# A Helical Minibinder for a MobC Family Relaxosome Protein

The target was a MobC family plasmid mobilization relaxosome protein from an unclassified Symploca, possibly a single domain of it.

Target sequence: MTRKTKRSNHIHIRLSDSEYNQIQTKAEQLGISMSEFVRRAAFRRELPQPLPQINLDAYSELGQIKLELNRMGINLNQIAKACNSSVQLGEPVVVNRGLLESNQNLISQTQQQITVLASAITNLKFEPAIVQSAASFGAIT

Starting binder sequence: HDDDDIDDIFDDVLSPQQRRIMKLMGRVMKKLFGSKSTDLYKEFLEEFEEIMSDDDKDPDEIFVEILELFLRFLAKLL

Backbone model:
Amino acid sequence: MTRKTKRSNHIHIRLSDSEYNQIQTKAEQLGISMSEFVRRAAFRRELPQPLPQINLDAYSELGQIKLELNRMGINLNQIAKACNSSVQLGEPVVVNRGLLESNQNLISQTQQQITVLASAITNLKFEPAIVQSAASFGAIT
Amino acid sequence: HDDDDIDDIFDDVLSPQQRRIMKLMGRVMKKLFGSKSTDLYKEFLEEFEEIMSDDDKDPDEIFVEILELFLRFLAKLL
């Protein structure tokens, strides 16, 4: 049955002052209410489609991985400094330096990818370029 | 589904810190790929087991390969 939409349900969310101001500004720029802006952003289906459903537990575990990788990176940097000092002193180096550098590089890349993924989750806070496509909203009206 | 799929594979090869990271990675992969893309999570586990079954590699070499694997699968989301 296709009928005019009734809006009989409410949601309540808590926002920081910064979040509230950002939503208000974006809605004003588009000439619509904050409620209408939030609805259009939520239902536009321009969120990253290949991103699987992420719950709070996955997000928290990604943060824990990043923290553990940071600790490991600090230790590897200290080992690298010791290896560099040994080379400068002409002392033997017992550490596989190529493997050490590979670990350092992959830790850094993994932390960067986790940060990008965390930012993709926060795309639900209306920061992506998809939300800024005013032409798309104009085409709808 | 079983949060401990990875626990059965990695015991005694890696340092305690490496094992902790691997356990977290397994949980994340299960949550990101387990319900929507069963083939991708199964593929991850198969490659993980191949890496862990190489008795001739030292723990740091194995860890590099696991990080490369994890990074490749995270890239599929982005």
């Amino acid at each position: 049955m296709t009928r005019k939409t009734k809006r009989s349900n409410h949601i309540h969310i808590r926002l920081s002052d910064s979040e509230y101001n950002q939503i208000q500004t974006k809605a004003e720029q588009l000439g619509i209410s904050m409620s209408e802006f939030v609805r259009r952003a939520a239902f536009r289906r321009e969120l990253p489609q290949p991103l699987p459903q992420i719950n709070l537990d996955a997000y928290s575990e990604l943060g824990q991985i990043k923290l553990e990788l940071n600790r490991m990176g600090i230790n590897l940097n200290q080992i690298a400094k010791a290896c560099n000092s040994s080379v400068q002193l002409g002392e033997p180096v017992v550490v596989n330096r190529g493997l050490l550098e590979s670990n350092q590089n992959l830790i850094s890349q993994t932390q960067q990818q986790i940060t990008v993924l965390a930012s993709a989750i926060t795309n639900l806070k209306f920061e992506p370029a998809i939300v800024q496509s005013a032409a798309s909203f104009g085409a709808i009206t | 589904h079983d949060d401990d799929d990875i626990d059965d594979i990695f015991d005694d090869v890696l340092s305690p810190q490496q094992r902790r990271i691997m356990k977290l990675m397994g949980r994340v992969m299960k949550k990101l790929f387990g319900s929507k893309s069963t083939d991708l999570y199964k593929e991850f586990l198969e490659e993980f087991e191949e890496i862990m079954s190489d008795d001739d590699k030292d723990p740091d070499e194995i860890f590099v390969e696991i990080l490369e694997l994890f990074l490749r699968f995270l890239a599929k989301l982005l």

The site lay on two helical stretches of the target. One mixed the acidic Asp57, Glu61 and Glu68 with the nonpolar Ile54, Ala58, Leu62, Ile65, Leu69 and Met72. The other ran from Leu99 to Leu117, placing aliphatic side chains among uncharged polar ones. The 78-residue binder faced the first mainly with helix 2 and the second with helix 4.

All structures and binding effects here were computed, and none was tested experimentally. Each step applied several swaps to the working design, the best sequence up to that point.

## Step 1: L24F, E68Y, L74M

Binder Leu24 lay against target Glu61, Gln64 and Ile65, while binder Glu68 touched target Leu106 and binder Leu74 met target Gln113. The variant scored far below the starting design. No reliable pose emerged, so contacts could not explain the loss.

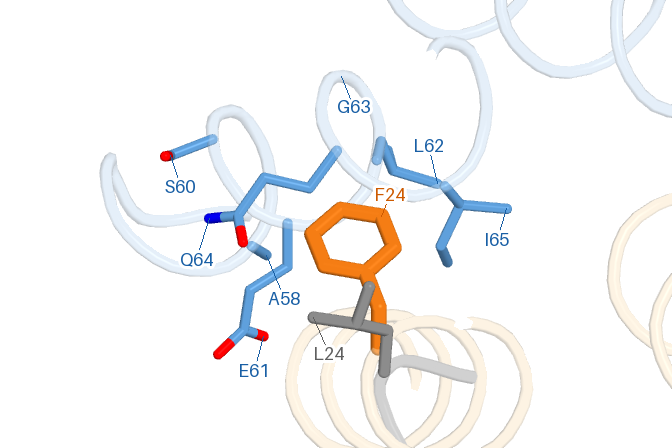
L24F near target Glu61, Gln64 and Ile65, overlaid on the earlier pose, with the old side chain gray, the new one orange and target residues blue. Each close-up shows one of several predicted models, with close polar atoms joined by dashes; only those that persist from model to model count as bonds in the text.

## Step 2: L24F, F63M, V64L, L78T

Alongside Leu24, this step replaced binder Phe63, on target Met72; Val64, on target Leu99, Ser102, Asn103 and Leu106; and Leu78, on target Val116 and Leu117. It greatly underperformed in silico, again without a dependable pose. The recurrence of L24F cast suspicion on that swap without isolating it.

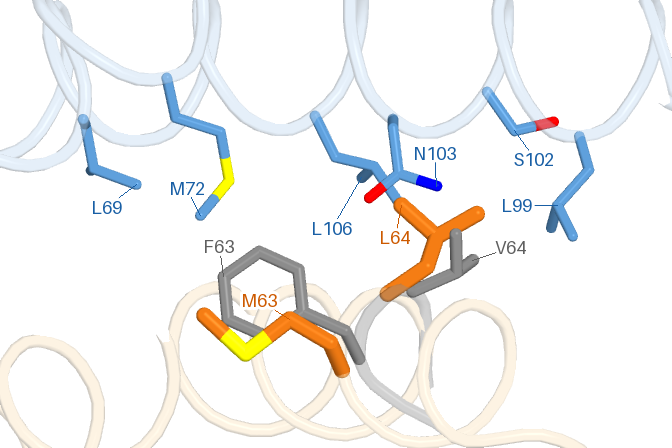
V64L and F63M, overlaid on the earlier pose, near target Met72, Leu99 and Leu106.

## Step 3: K31Y, D58F, L67I

Binder Lys31 touched target Asp57 and Ala58 and formed a salt bridge with target Glu61. Binder Asp58 grazed target Leu99, and binder Leu67 rested on target Leu106. The swaps were predicted to diminish binding sharply. Tyrosine could not supply the lysine's charge, but an uncertain pose left the cause open.

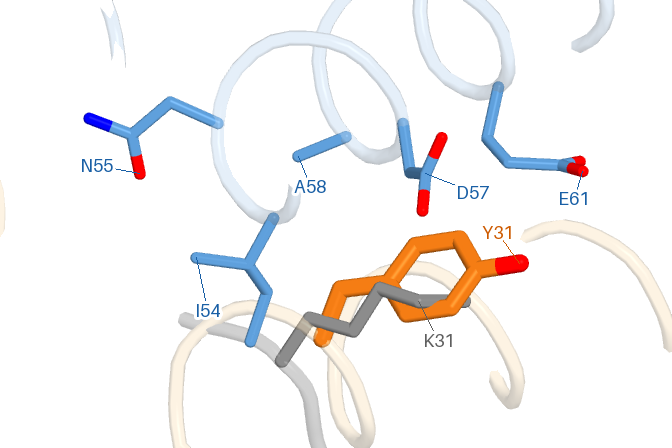
K31Y beside target Asp57, Ala58 and Glu61.

## Step 4: R27H, E68R, F70L

The binder's Arg27, Glu68 and Phe70 contacted, respectively, target Glu61, Leu106, and Ile65 with Thr110. This variant also scored far below the starting design and could not be placed confidently. Shrinking Phe70 may have removed packing between the target's helices.

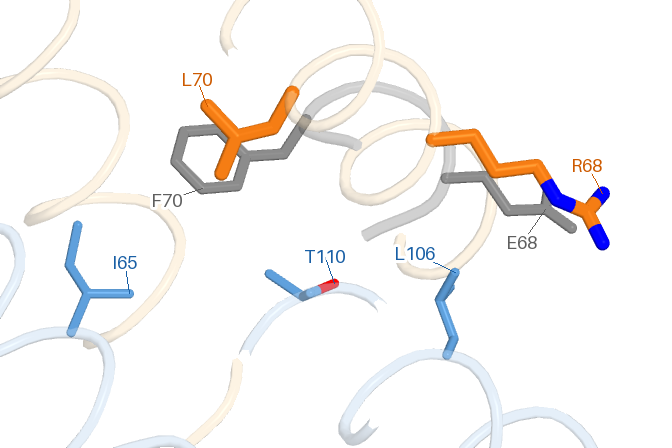
F70L and E68R with target Ile65, Leu106 and Thr110.

## Step 5: I21N, M25F, K31T, D58W

Binder Ile21 sat on target Glu68 and Leu69, and binder Met25 on target Ile65; the bridging Lys31 and peripheral Asp58 changed too. The combination underperformed in silico.

The pose shifted: binder Asn21 and Phe25 met target Met72, Trp58 reached target Val94, and Thr31 kept only target Ala58. Binder Arg20 also lost its salt bridge to target Glu68. The new packing apparently did not repay the lost charge pairs.

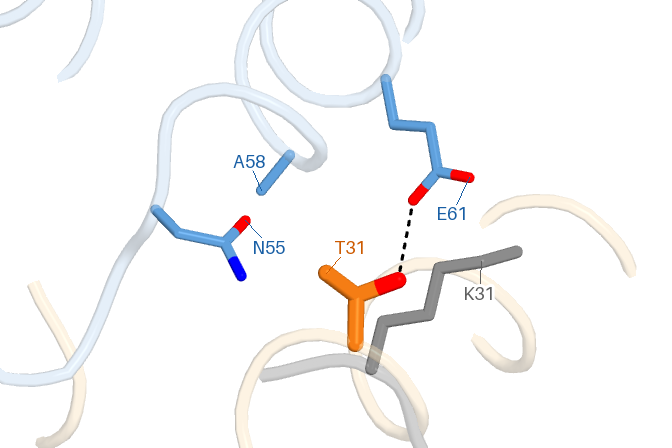
K31T near target Asn55, Ala58 and Glu61, with the old binder overlaid on the new pose.

## Step 6: L24H, V64I, L67F, L71S

Binder Leu24, Val64 and Leu67 were replaced together with Leu71, which covered target Gln109, Thr110 and Gln113. The result scored far below the starting design.

Binder His24 hydrogen-bonded to target Glu61 and Ser71 to target Thr110, while Phe67 spread across target Leu69, Leu106 and Thr110. Binder Ile64, however, retained only target Asn103. Reduced nonpolar coverage at 64 and 71 may have outweighed the hydrogen bonds.

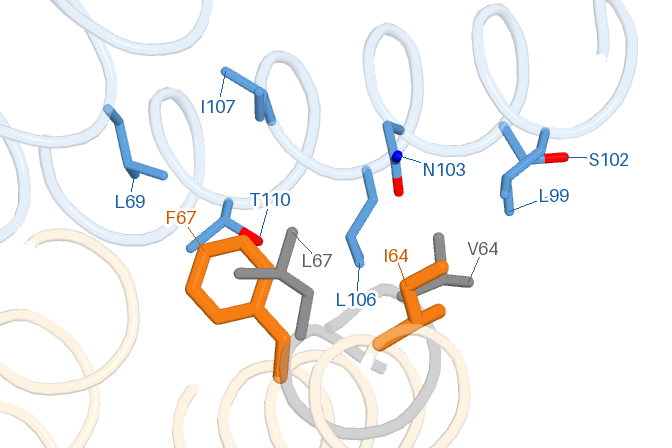
L67F and V64I among target Leu69, Asn103, Leu106 and Thr110.

## Step 7: L24R, L40M, V64F

Binder Leu24 still faced target Glu61, Gln64 and Ile65, and Val64 the patch from target Leu99 to Leu106. Binder Leu40 had no stable target contact. These swaps were predicted to boost binding, and the variant became the working design.

Binder Arg24 kept its packing on target Gln64 and Ile65 and formed a salt bridge with target Glu61, while binder Lys31 switched its bridge to target Asp57. Arginine plausibly suited this spot by offering both a hydrocarbon stem and a charged tip. Binder Phe64 spanned target Met72, Asn103, Leu106 and Ile107, reaching both helices, and neighboring Leu67 gained target Leu69 and Ile107. Met40 remained off the interface. No swap could be credited alone.

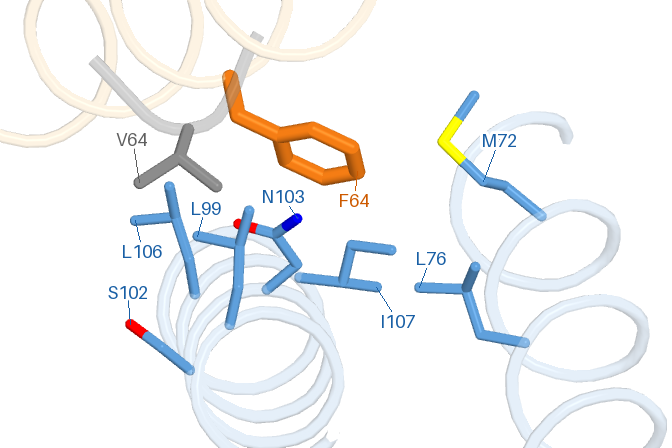
V64F among target Met72, Asn103, Leu106 and Ile107.

## Step 8: R20Y, F64Q, E68W, L78M

Binder Arg20 paired with target Glu68, and the new Phe64 spanned the helices. Binder Glu68 touched target Leu106, and Leu78 target Val116 and Leu117. The variant scored below the working design.

Binder Tyr20 and Gln64 hydrogen-bonded to target Gln64 and Asn103, respectively, but the salt bridge vanished, as did position 64's hold on target Met72 and Ile107. Binder Trp68 made only glancing contact, and Met78 kept the leucine's partners. Hydrogen bonds seemed poor substitutes for a charge pair and aromatic packing.

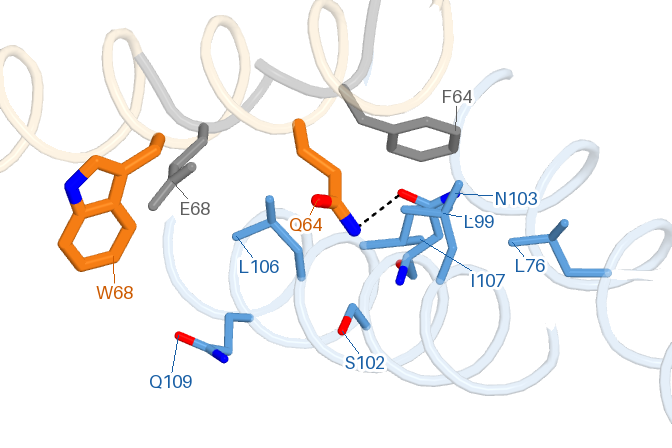
F64Q and E68W near target Asn103, Leu106, Ile107 and Gln109.

## Step 9: K31R, L32F, F64K, E68W

Binder Lys31 paired with target Asp57 and Leu32 touched target Ile54; binder Phe64 and Glu68 shared target Leu106. Their replacement was predicted to diminish binding greatly.

Binder Arg31 preserved the bridge and Phe32 found target Ala58 and Ile121, but Lys64 and Trp68 only skimmed the surface. Exchanging a well-packed ring for a charge on a largely nonpolar patch was the likeliest cost.

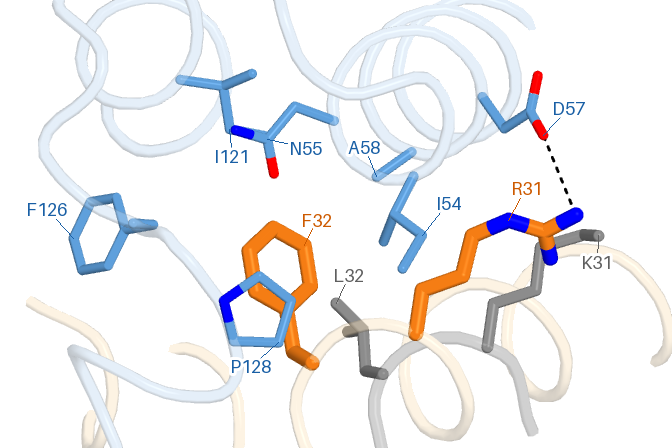
K31R and L32F near target Ile54, Asp57, Ala58 and Ile121.

## Step 10: K36N, F64Q, L74W

Binder Lys36 had no steady partner, Phe64 filled its patch, and Leu74 lightly touched target Gln113, Ile114 and Leu117. In silico, the variant underperformed the working design.

Binder Trp74 packed against target Leu62, Ile114 and Leu117, and Asn36 stayed free. Binder Gln64 held only target Leu106, and Leu67 lost target Leu69 and Ile107, suggesting that the ring at 64 also helped seat its neighbor.

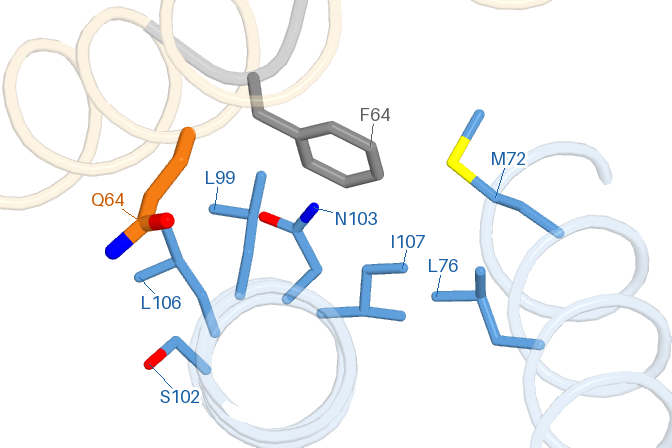
F64Q with target Met72, Leu106 and Ile107.

## Step 11: Q18I, L74D, L78F

Binder Gln18 brushed target Met72, while Leu74 and Leu78 lay around target Leu117. The variant scored far below the working design and yielded no trustworthy pose. Burying aspartate near the target's Ile114 and Leu117 would be costly, although no contacts could confirm this explanation.

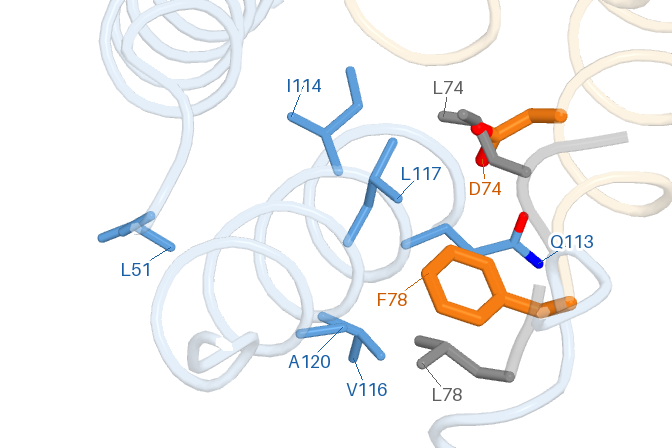
L78F and L74D near target Ile114, Val116 and Leu117.

## Step 12: K31L, S35V, A75K, L78N

Binder Lys31 bridged to target Asp57 and touched Ala58, and binder Ser35 had no regular partner. Binder Ala75 grazed target Gln113, and Leu78 covered target Val116 and Leu117. The variant outperformed the working design in silico and replaced it.

Binder Leu31 gave up the bridge but packed on target Ile54, Asp57 and Ala58, with Val35 also brushing target Ile54. Binder Lys75 and Leu74 settled against target Gln113, while Asn78 barely reached the target. Better packing at these edges may have outweighed the lost charge pair and terminal leucine.

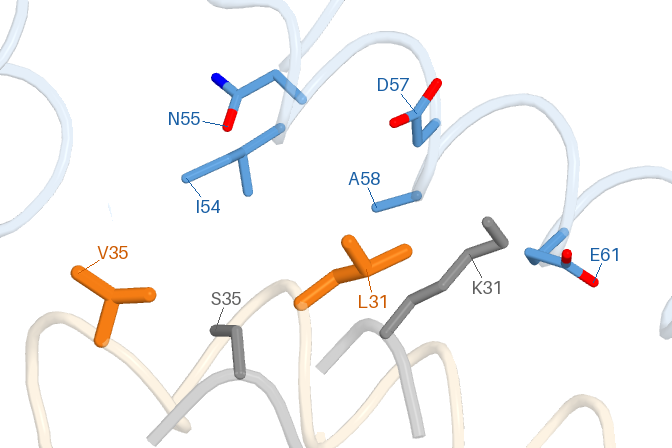
K31L and S35V near target Ile54, Asp57 and Ala58.

## Step 13: S15D, K36Y, E68K

Binder Ser15 and Lys36 lacked steady contacts, and binder Glu68 rested on target Leu106. The variant scored level with the working design and was not kept.

Binder Lys68 retained target Leu106, suggesting that charge mattered little there, and Asp15 stayed free. Binder Tyr36 packed on target Leu47, Pro48 and Gln49 and hydrogen-bonded to the last one's backbone, without evident benefit.

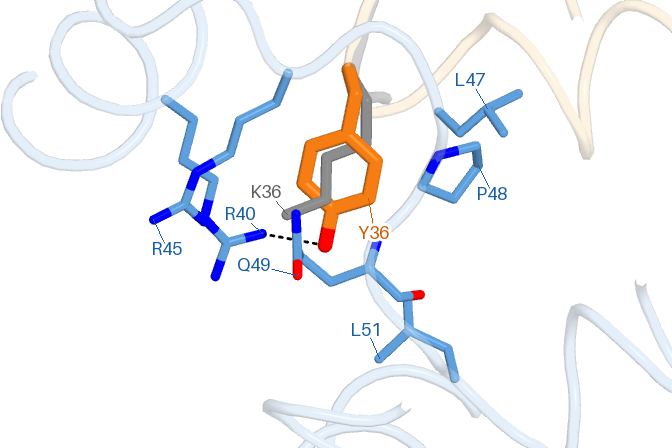
K36Y near target Leu47, Pro48 and Gln49, with the old binder overlaid on the new pose.

## Step 14: H1S, D5E, V28A, E68K

Binder His1 and Asp5 lay off the interface, Val28 touched target Glu61 and Leu62, and binder Glu68 met target Leu106. Predicted binding was essentially unchanged, so the working design stood. Binder Ala28 made only light contact and Lys68 again kept its partner, implying that the valine's bulk was dispensable.

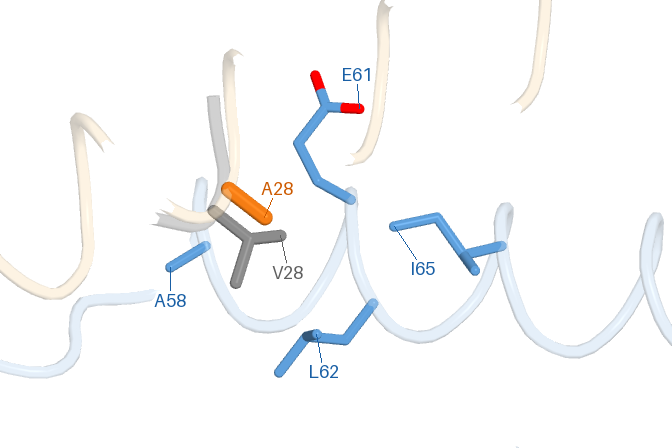
V28A facing target Glu61, Leu62 and Ile65.

## Step 15: V28A, K36Y, M52L

Binder Val28, on target Glu61 and Leu62, changed alongside the noncontacting Lys36 and Met52. The variant matched the working design in silico without replacing it. Binder Ala28 again grazed the target, and neither Tyr36 nor Leu52 made steady contact, so the tyrosine's earlier interactions looked incidental.

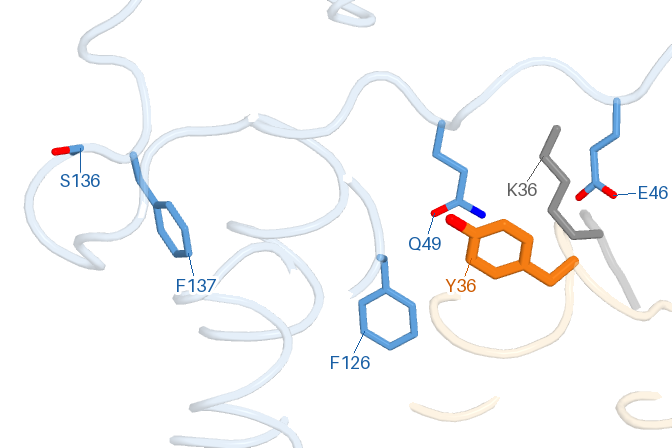
K36Y with target Glu46, Gln49 and Phe126.

## Step 16: V28L, L31R, L77K

Binder Val28 sat on target Glu61 and Leu62, Leu31 on target Ile54, Asp57 and Ala58, and Leu77 on target Leu117. The swaps were predicted to diminish binding.

Binder Leu28 broadened its packing, and Arg31 bridged to target Asp57 but lost Ile54 and Ala58. Binder Lys77 brought a charge beside target Leu117, and binder Gln17 lost a hydrogen bond to target Glu68's backbone. Nonpolar side chains probably suited 31 and 77 better.

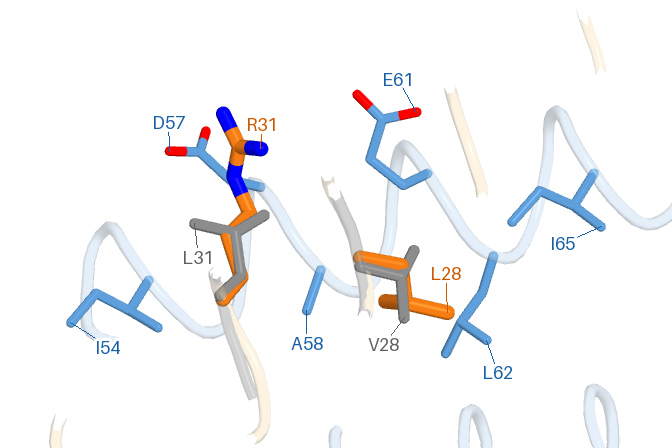
V28L and L31R near target Ile54, Asp57, Ala58 and Leu62.

## Step 17: M25V, F64V, L77Y

Binder Met25 grazed target Ile65, Phe64 spanned both target helices, and Leu77 touched target Leu117. The variant scored far below the working design.

Binder Val25 and Tyr77 kept the same partners, whereas Val64 returned to target Leu99 and lost Met72 and Ile107. With polarity at 64 little changed, this suggested that size and reach mattered too.

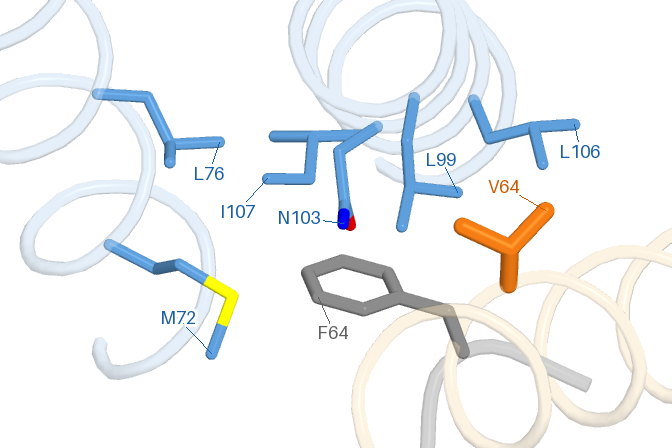
F64V among target Met72, Leu99, Leu106 and Ile107.

## Step 18: M25N, K75L, K76S, L77I

The binder's Met25, Lys75 and Leu77 met target Ile65, Gln113 and Leu117, respectively; binder Lys76 had no steady contact. The variant underperformed severely in silico. With no credible pose, the loss could not be traced to a particular swap.

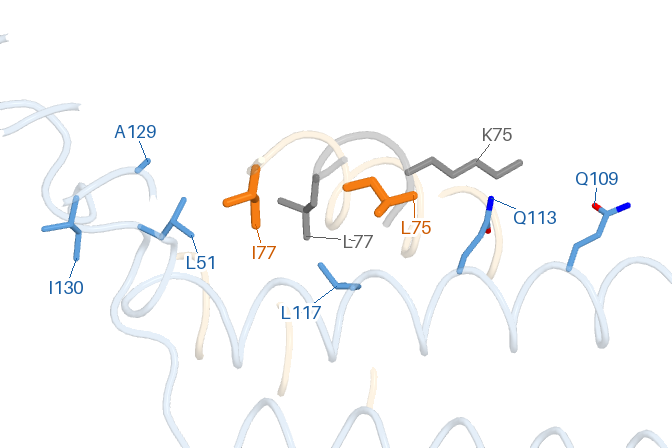
L77I and K75L near target Gln113 and Leu117.

## Step 19: L31N, F64H, L71Q, N78D

Binder Leu31 covered the patch at target Ile54, and Phe64 that at target Met72 and Ile107. Binder Leu71 lay on target Leu106, Gln109 and Gln113, and Asn78 brushed target Gln113 and Val116. A large drop in binding was predicted.

Binder His64 hydrogen-bonded to target Ser102, and Gln71 to target Thr110 and Gln113. Yet His64 missed target Met72 and Ile107, Asn31 kept only target Ala58, and Asp78 lost contact. Polar bonds again appeared unable to replace nonpolar packing.

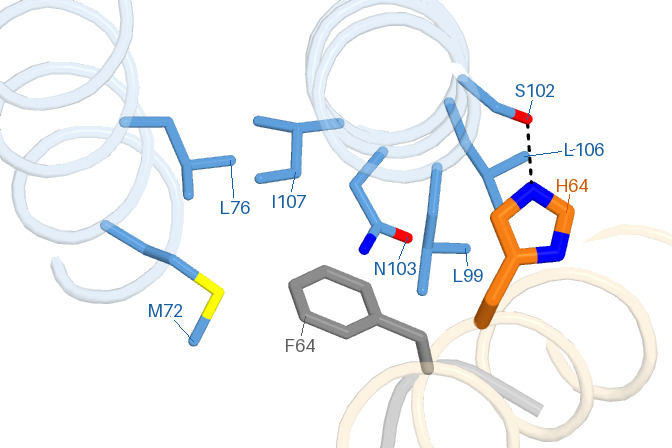
F64H near target Ser102, Asn103 and Leu106.

## The final design

The best design came from step 12 and carried L24R, K31L, S35V, L40M, V64F, A75K and L78N. It scored far above the start, with a confidently modeled interface.

Final binder sequence: HDDDDIDDIFDDVLSPQQRRIMKRMGRVMKLLFGVKSTDMYKEFLEEFEEIMSDDDKDPDEIFFEILELFLRFLKKLN

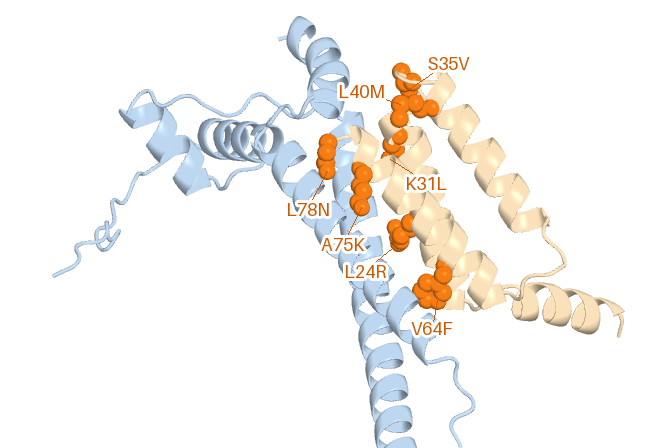
The final complex, with the target pale blue, the binder pale orange and side chains differing from the start as orange spheres.

## What the predictions favor

The predictions favored a nonpolar core flanked by positive charge, though swaps were always tested in groups. On binder helix 4, Phe64 reached target Met72, Leu106 and Ile107, and every variant that replaced it scored lower. Binder Phe63, Leu67, Phe70, Leu71, Leu74 and Leu77 extended this packing toward target Leu117.

On binder helix 2, Arg20 paired with target Glu68, which Gln17 also hydrogen-bonded, and Arg24 and Arg27 paired with target Glu61. Leucine was favored at binder position 31, over target Ile54 and Ala58. Binder position 28 tolerated alanine, and 68 either charge.

The changes to avoid, on this computed evidence, were smaller or polar residues at binder position 64, polar ones at 71, charges at 74 or 77, and phenylalanine at 24. Added hydrogen bonds did not rescue variants that gave up core packing.